Biochemist: The surface this antibody Fv covers is a mixed one: a greasy patch at the end of the target's chain, a charged pair beside it, and polar loops along one edge. The target is a response regulatory domain-containing protein from Bacteria candidate phyla. Here are the sequences, numbered sequentially along each chain, with H: for heavy and L: for light.

Target: MRPGILIIEDDDDAREVLQMSLEAEGQSVRVAANGDDGIALAAASRPDVVFIDLGLPGLDGFEVARRLRALLGTSVRLIALTGHGRTEDREATAAAGFDGHLMKPIGADAIIALLAA

Starting design: VH: DVQLQESGPGLVKPSQSLSLTCTVTGYPITNAPRLNWIRQFPGNKLEWMGYIKGIGGISYNPSLKSRISITRDTSKNQFFLQLNSVTTEDTATYYCAIDNLFFQYWGQGTLVTVSA VL: DIVLTQSPTIMSVSPGEKVTLTCSASSSLNGNAIYWYQQKPGSSPKVWIYSTDRLASGVPARFSGSGSGTSYSLTISSMEAEDAASYFCLQNRYLPLTFGGGTKLELK

The predicted pose of the binder on its target:
């Protein structure tokens, strides 16, 4: 079972390592380095789950989530990637349309565990 | 192995509140799922009542909005339904269900009869 | 609310015949939006097909799902006695989530 995965993460090394690790585990993964590219890619590919770094430069992760929810509706899962030591408001995360969160640094194992129920 | 079990009173009087518990084993409800309540009326029609997300966000069916409350207790791995001001039209089999990317888990269902 | 229409309410099919169950939506949905559930008497519904065309674990390969826009279907390539059940579609694009009224599939 292979959901379409989109990862929106501005850190080049983290994004590349995570994509390679997930692909080595047989996952179908697309990546974007910023919010605008992530939204465009989601519109084109209609992913099943999108992981969104909240600390994106420019268009922040909350706004990306709101736009993706408007674009894709309830059929997509939106997962926030939160920074170490962040006390991110659960109400704000839910209000932006997120379904859950993972704390950075994120490995392929954490993503696979979240998806494999 | 993931299992869901509904529990609560099977008989409720009109105008009172219906309260049900879903106990989940084998799956942490804090993992990004949607935790649903769904009911099936006599005659087999299914109605989605609402969900609470593992992180706490809520959505209710507008047809029930003034009467419904869904909550969770992550320390007990449980989530709850309260439906206020019930009538005989609320007689149904009530299911809890977990909706994730791959498949949904459903409880066995519990019949709640609303009768004077 | 999105209305999902499943017709007919009851369908009788001989063993070995191809079955096509339909689910029509009142507004266009995306291709990931339709789930199908199988329900036998005395049991809870079981996810049979998710995301329009993906088989749930343990579902026989004779089942398939397809569709886009407002028109979706579940197909059984060759009817087996064990396939007799009620089948419901659910849309997961718009809130509130809504189910179709179901089609009871009977063995002739």

Structural biologist: In the starting design, the heavy chain holds the centre. H:Arg34 forms a salt bridge with target Asp99, H:Asp99 forms one with target Arg77, and H:Phe103 and H:Tyr105 sit against target Ala117. The light chain covers the edge, where L:Arg54 pairs with target Asp48 and L:Asn92 and L:Arg93 bond along target Leu71 to Ser75. Structures and affinity changes alike are calculated, not measured, so only experiments could confirm them.

Biochemist: The first design combines H:A32V, H:N100H and H:F103R. What happens?

Structural biologist: Predicted affinity is far lower, so the starting design remains the baseline. There, H:Ala32 touches target Leu114, H:Asn100 lies near Arg77 and Ala117, and H:Phe103 rests against Ala117. The variant's predicted pose is too uncertain to read new contacts from. Putting a charged arginine where a phenylalanine meets alanine may cost greasy contact, but the three substitutions can't be separated.

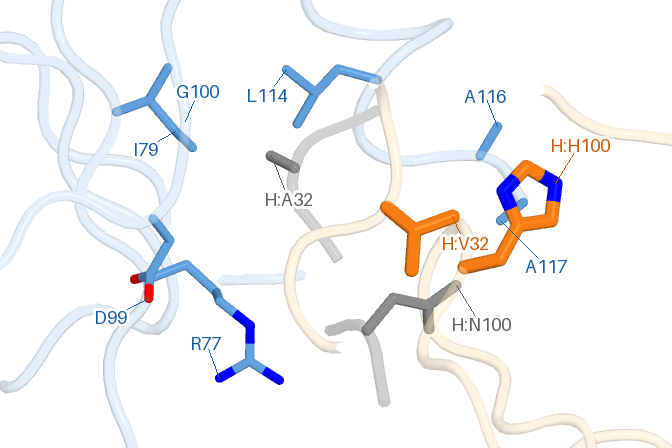
H:A32V and H:N100H near target Arg77, Asp99 and Leu114, with the variant laid onto the earlier pose; old side chains are gray, new ones orange and target residues blue. Here and below, any dashes link polar atoms that lie close in one sampled model; the description keeps to bonds found in a majority of the models.

Biochemist: Next come H:F103K, L:R54W and L:Y94H together.

Structural biologist: This design also has far lower predicted affinity, and the baseline stands. Again no reliable pose shows what the new residues do. In the baseline, H:Phe103 touches Ala117, L:Arg54 pairs with Asp48, and L:Tyr94 merely skirts Thr74. Tryptophan has no charge to offer Asp48, so a lost salt bridge is one plausible contributor.

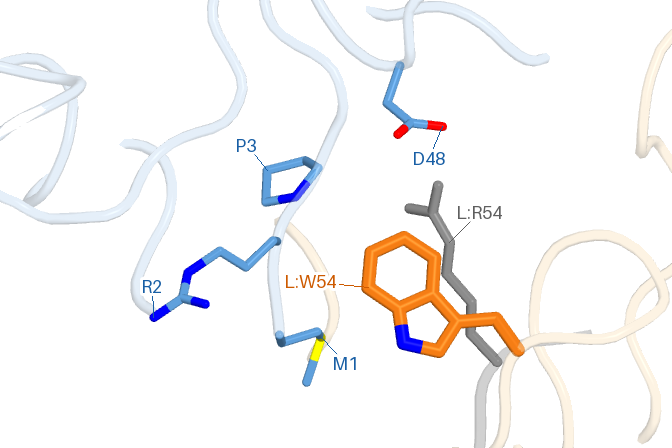
L:R54W beside target Arg2 and Asp48, with the variant laid onto the earlier pose.

Biochemist: What about H:N100G with H:L101I, two neighbours in CDR-H3?

Structural biologist: Predicted affinity drops a long way, and the baseline is unchanged. H:Asn100 has only marginal contact with Arg77 and Ala117, while H:Leu101 lies against Arg77. Without a trustworthy pose for the pair, the contacts offer no explanation.

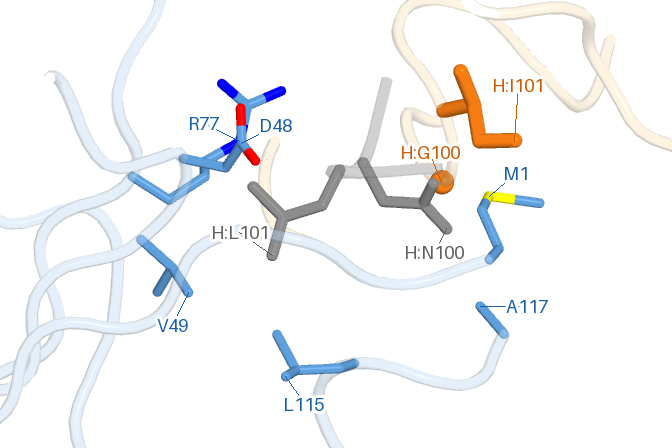
H:N100G and H:L101I near target Val49, Arg77 and Ala117, with the variant laid onto the earlier pose.

Biochemist: And H:L101Y with L:N30L?

Structural biologist: Far lower predicted affinity once more, so the baseline holds. H:Leu101 starts out against Arg77, and L:Asn30, in CDR-L1, against target Arg46. The modelled pose is too doubtful to show where tyrosine or leucine goes. Leucine can't hydrogen-bond through its side chain as asparagine can, which may suit this polar edge less well.

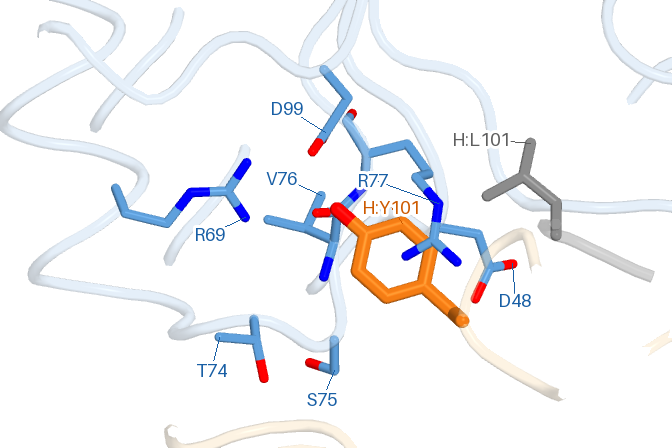
H:L101Y near target Arg77 and Asp99, with the variant laid onto the earlier pose.

Biochemist: Now H:P33F, combined with H:N100G and H:L101I.

Structural biologist: Predicted affinity is higher, and this design becomes the baseline. H:Pro33, in CDR-H1, makes no lasting contact with the target; H:Phe33 reaches Arg77, Ile79, Asp99 and Leu114. H:Ile101 moves from Arg77 to Val49, Leu114 and Leu115, and the backbone of H:Gly100 hydrogen-bonds to Arg77. The other two substitutions fare far worse without H:P33F, so the phenylalanine makes the difference in this trio, probably by adding a large greasy surface.

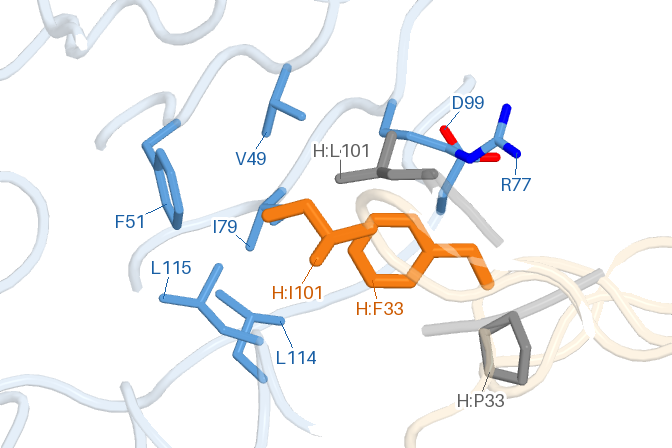
H:P33F and H:L101I near target Val49, Arg77, Ile79 and Leu114.

Biochemist: From that baseline, take H:F33T, H:D99G and L:D53G.

Structural biologist: Predicted affinity is far lower, and the baseline stays. Before the change, H:Phe33 covers Arg77, Ile79, Asp99 and Leu114, H:Asp99 pairs with Arg77, and L:Asp53 pairs with target Arg2. The new pose isn't dependable, but glycine has no side chain, so both salt bridges must go; that is a likely part of the loss, alongside the smaller residue at H:33.

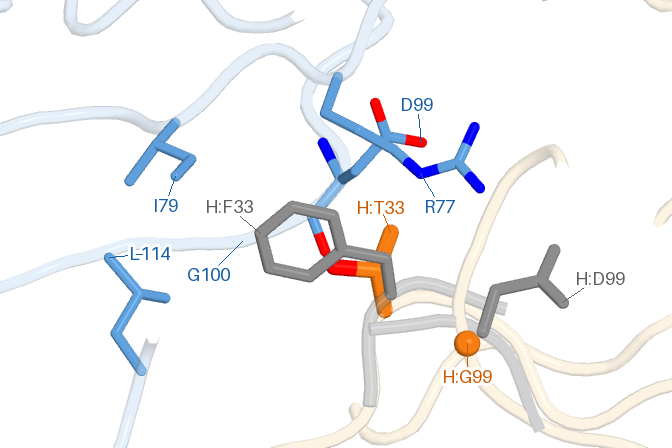
H:F33T and H:D99G near target Arg77, Ile79 and Asp99, with the variant laid onto the earlier pose.

Biochemist: Then H:A32F with H:F103R.

Structural biologist: Predicted affinity is far higher, and the baseline moves to this design. H:Ala32 only grazes Asp99, whereas H:Phe32 sits among Ile79, Leu102, Leu114 and Ala117, and its backbone bonds with that of Asp99. At H:103, side-chain contact with Ala116 and Ala117 gives way to a backbone-to-backbone hydrogen bond with Ala117. An aromatic ring among greasy residues is a sensible reason for the gain, though the design doesn't isolate H:A32F from H:F103R.

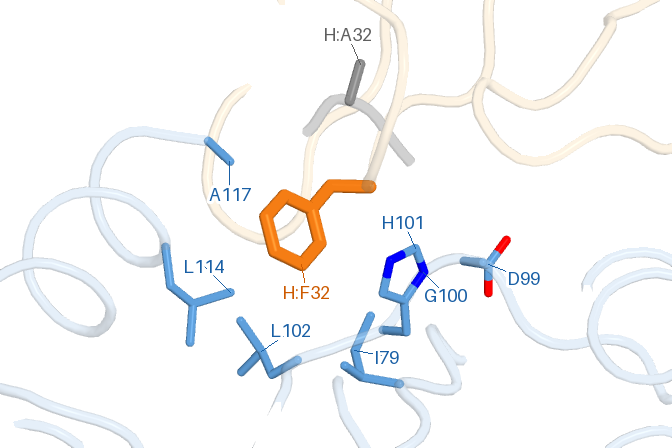
H:A32F among target Ile79, Leu102, Leu114 and Ala117.

Biochemist: Next, H:F33E, H:R34D and H:D99Q.

Structural biologist: Far lower predicted affinity, so nothing carries forward. H:Arg34 pairs with Asp99 and hydrogen-bonds to the backbone of Thr74 and Val76. H:Asp34 pairs with Arg77 instead, but sits close to Asp99, a like charge. H:Gln99 loses the salt bridge to Arg77, and H:Glu33 gives up contact with Ala117. The reversed charge facing Asp99 probably hurts, although all three changes act together.

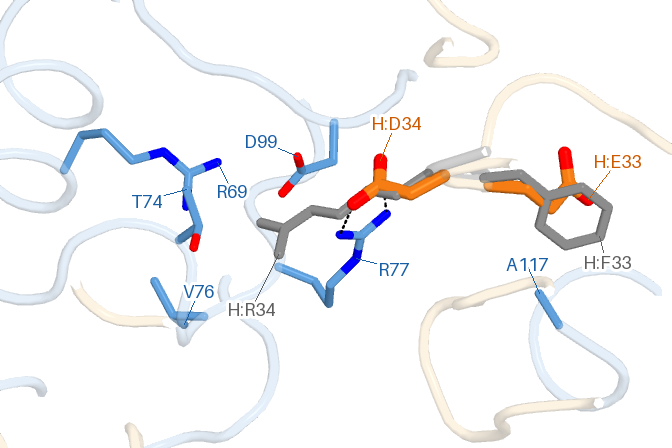
H:F33E and H:R34D near target Arg77, Asp99 and Ala117.

Biochemist: How does H:D99Y do alongside L:R93Y and L:L97R?

Structural biologist: Predicted affinity is lower, and the baseline remains. H:Tyr99 keeps a hydrogen bond from its backbone to Arg77 but not the salt bridge of H:Asp99. L:Tyr93 retains essentially all the contacts of L:Arg93 with Leu71, Leu72, Gly73 and Thr74, and residue L:97 stays on the fringe near Thr74 either way. The lost charge pairing at H:99 is the clearest candidate, not a proven cause.

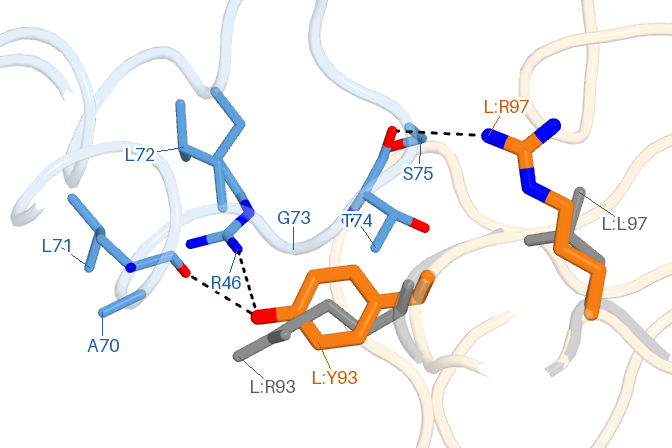
L:R93Y and L:L97R near target Leu71, Gly73 and Thr74.

Biochemist: And H:Y27I, L:R54Y and L:L95Q?

Structural biologist: This one comes out lower in predicted affinity; the baseline is kept. H:Tyr27 hydrogen-bonds to the backbone of Ala113 and touches Ala117, while H:Ile27 has no stable contact. L:Tyr54 leans on Arg2 but loses the salt bridge to Asp48, and L:Gln95 nearly lets go of Thr74. Isoleucine and tyrosine can't replace what the originals do in polar terms, which may explain part of the drop.

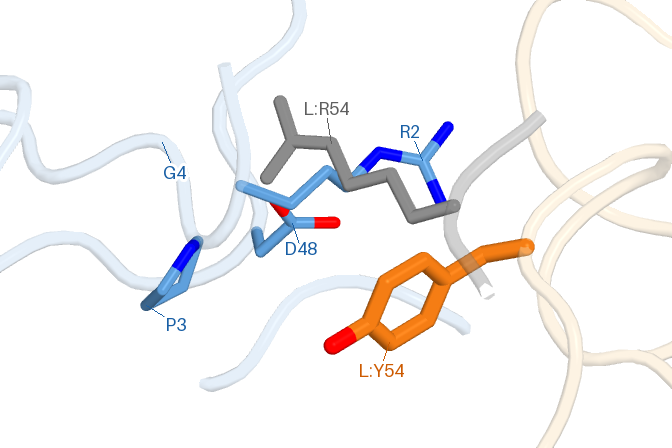
L:R54Y near target Arg2 and Asp48.

Biochemist: Consider H:I55V with H:G100H.

Structural biologist: Predicted affinity falls far below the baseline, which stays put. H:Ile55, in CDR-H2, touches Ala94, Phe98, Asp99 and Gly100; the smaller H:Val55 keeps only the last two. H:His100 gains contact with Leu114 and Ala117, yet H:Phe32 and H:Phe33 both lose Ala117. The bulkier histidine may be displacing them, so its new contacts needn't be a net gain.

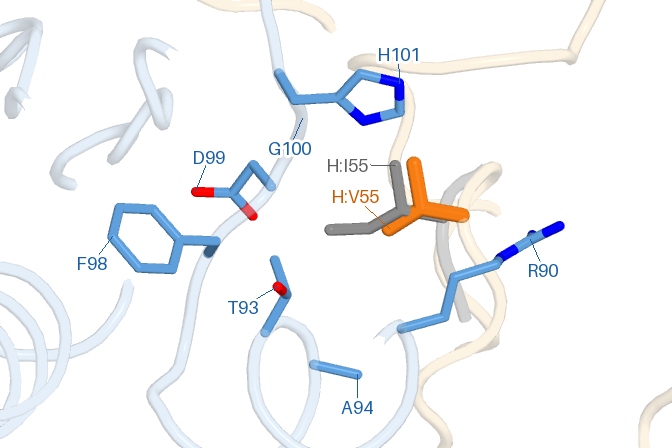
H:I55V near target Ala94, Phe98, Asp99 and Gly100.

Biochemist: What of H:Y27R and L:L97F?

Structural biologist: Predicted affinity is far lower, and the baseline is retained. H:Arg27 rests on Ala116, without the tyrosine's hydrogen bond to Ala113 or its contact with Ala117. L:Phe97 does gain contact with Thr74. Nearby, H:Phe32 loses Ile79 and Leu102. A charged side chain probably suits this alanine-rich patch less well than tyrosine.

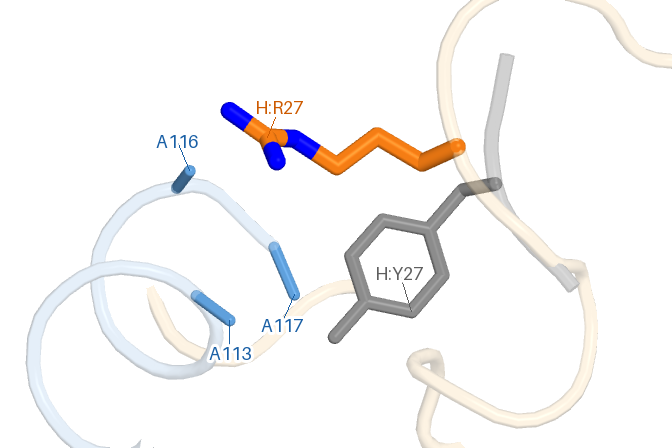
H:Y27R near target Ala113, Ala116 and Ala117.

Biochemist: Now H:N31L together with L:R93H.

Structural biologist: Lower predicted affinity, with no change to the baseline. H:Asn31 hydrogen-bonds to the backbone of target His101; H:Leu31 makes no settled contact. L:His93 keeps Gly73 and the backbone bond with Thr74, but loses Leu72 and the side-chain bond to the backbone of Leu71. Leucine's inability to hydrogen-bond through its side chain fits the loss at H:31, though L:R93H may contribute too.

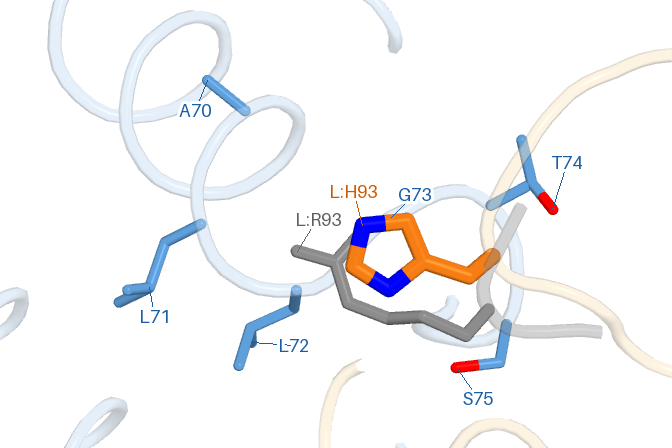
L:R93H near target Leu71, Leu72, Gly73 and Thr74.

Biochemist: Then H:Y27E, H:D99S and L:R54L.

Structural biologist: Predicted affinity is far lower, and the baseline survives. H:Glu27 loses the tyrosine's contacts, H:Ser99 merely comes near Arg77, and L:Leu54 touches target Met1 rather than pairing with Asp48. Neither serine nor leucine carries a charge, so two salt bridges vanish at once, a probable reason for the size of the fall.

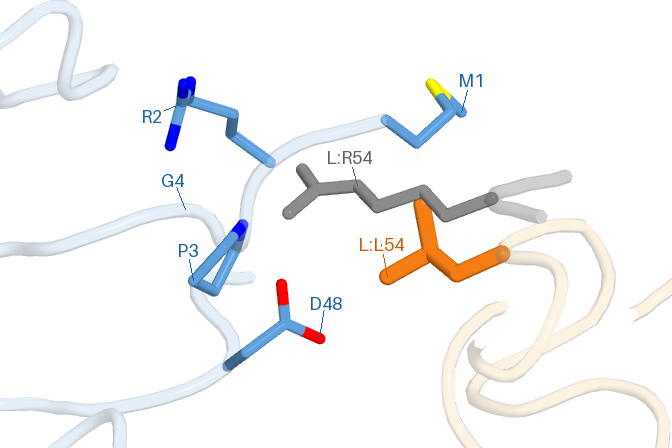
L:R54L near target Met1, Arg2 and Asp48.

Biochemist: And H:G100F with H:I101L?

Structural biologist: Predicted affinity is lower, so the baseline isn't replaced. H:Phe100 contacts Leu114 and Ala117, where H:Gly100 has almost no contact. H:Leu101 reaches Arg77, Ile79 and Leu114, but gives up Val49 and the backbone bond with Ala117 that H:Ile101 makes. H:Phe32 and H:Phe33 again lose Ala117, perhaps because the large ring at H:100 crowds them.

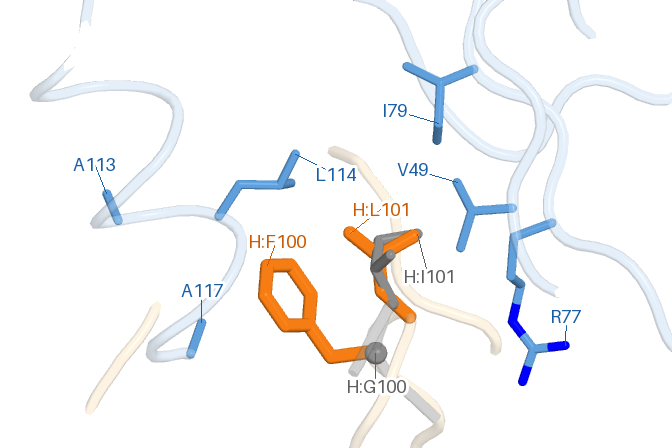
H:G100F and H:I101L near target Val49, Ile79, Leu114 and Ala117.

Biochemist: So which design finishes as the overall best?

Structural biologist: The one that pairs H:A32F and H:F103R with the earlier H:P33F, H:N100G and H:L101I. Its predicted affinity is far higher than the starting design's.

Final design: VH: DVQLQESGPGLVKPSQSLSLTCTVTGYPITNFFRLNWIRQFPGNKLEWMGYIKGIGGISYNPSLKSRISITRDTSKNQFFLQLNSVTTEDTATYYCAIDGIFRQYWGQGTLVTVSA VL: DIVLTQSPTIMSVSPGEKVTLTCSASSSLNGNAIYWYQQKPGSSPKVWIYSTDRLASGVPARFSGSGSGTSYSLTISSMEAEDAASYFCLQNRYLPLTFGGGTKLELK

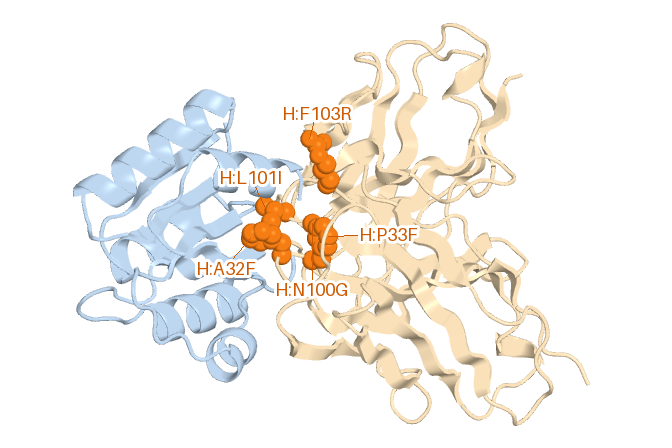
The whole final complex, with the target pale blue, the binder pale orange and the side chains that differ from the start shown as orange spheres.

Biochemist: What does this target want from a binder?

Structural biologist: The predictions favor greasy bulk at the centre, framed by well-placed charges. Phenylalanine at H:33 has the best support, because the same design without it does far worse. Phenylalanine at H:32 looks favorable against Ile79, Leu102, Leu114 and Ala117, but it arrives with H:F103R. That arginine appears in both a poor design and the best one, so its value seems to depend on its surroundings.

Around that core, the predictions favor keeping arginine at H:34 for Asp99, aspartate at H:99 for Arg77, and arginine at L:54 for Asp48. Every design that replaces any of these does worse, though always alongside other changes. Tyrosine at H:27, asparagine at H:31 and isoleucine at H:55 also look worth keeping, with the same caution. At L:93, arginine is the safer choice, but tyrosine keeps its contacts, so the case is weaker.

In CDR-H3, glycine at H:100 and isoleucine at H:101 work once H:Phe33 is present. What to avoid is bulk at H:100, acid at H:34 facing Asp99, and uncharged replacements at the salt bridges. Extra contacts alone are a poor guide: histidine and phenylalanine at H:100 both gain them, in designs predicted to bind less well.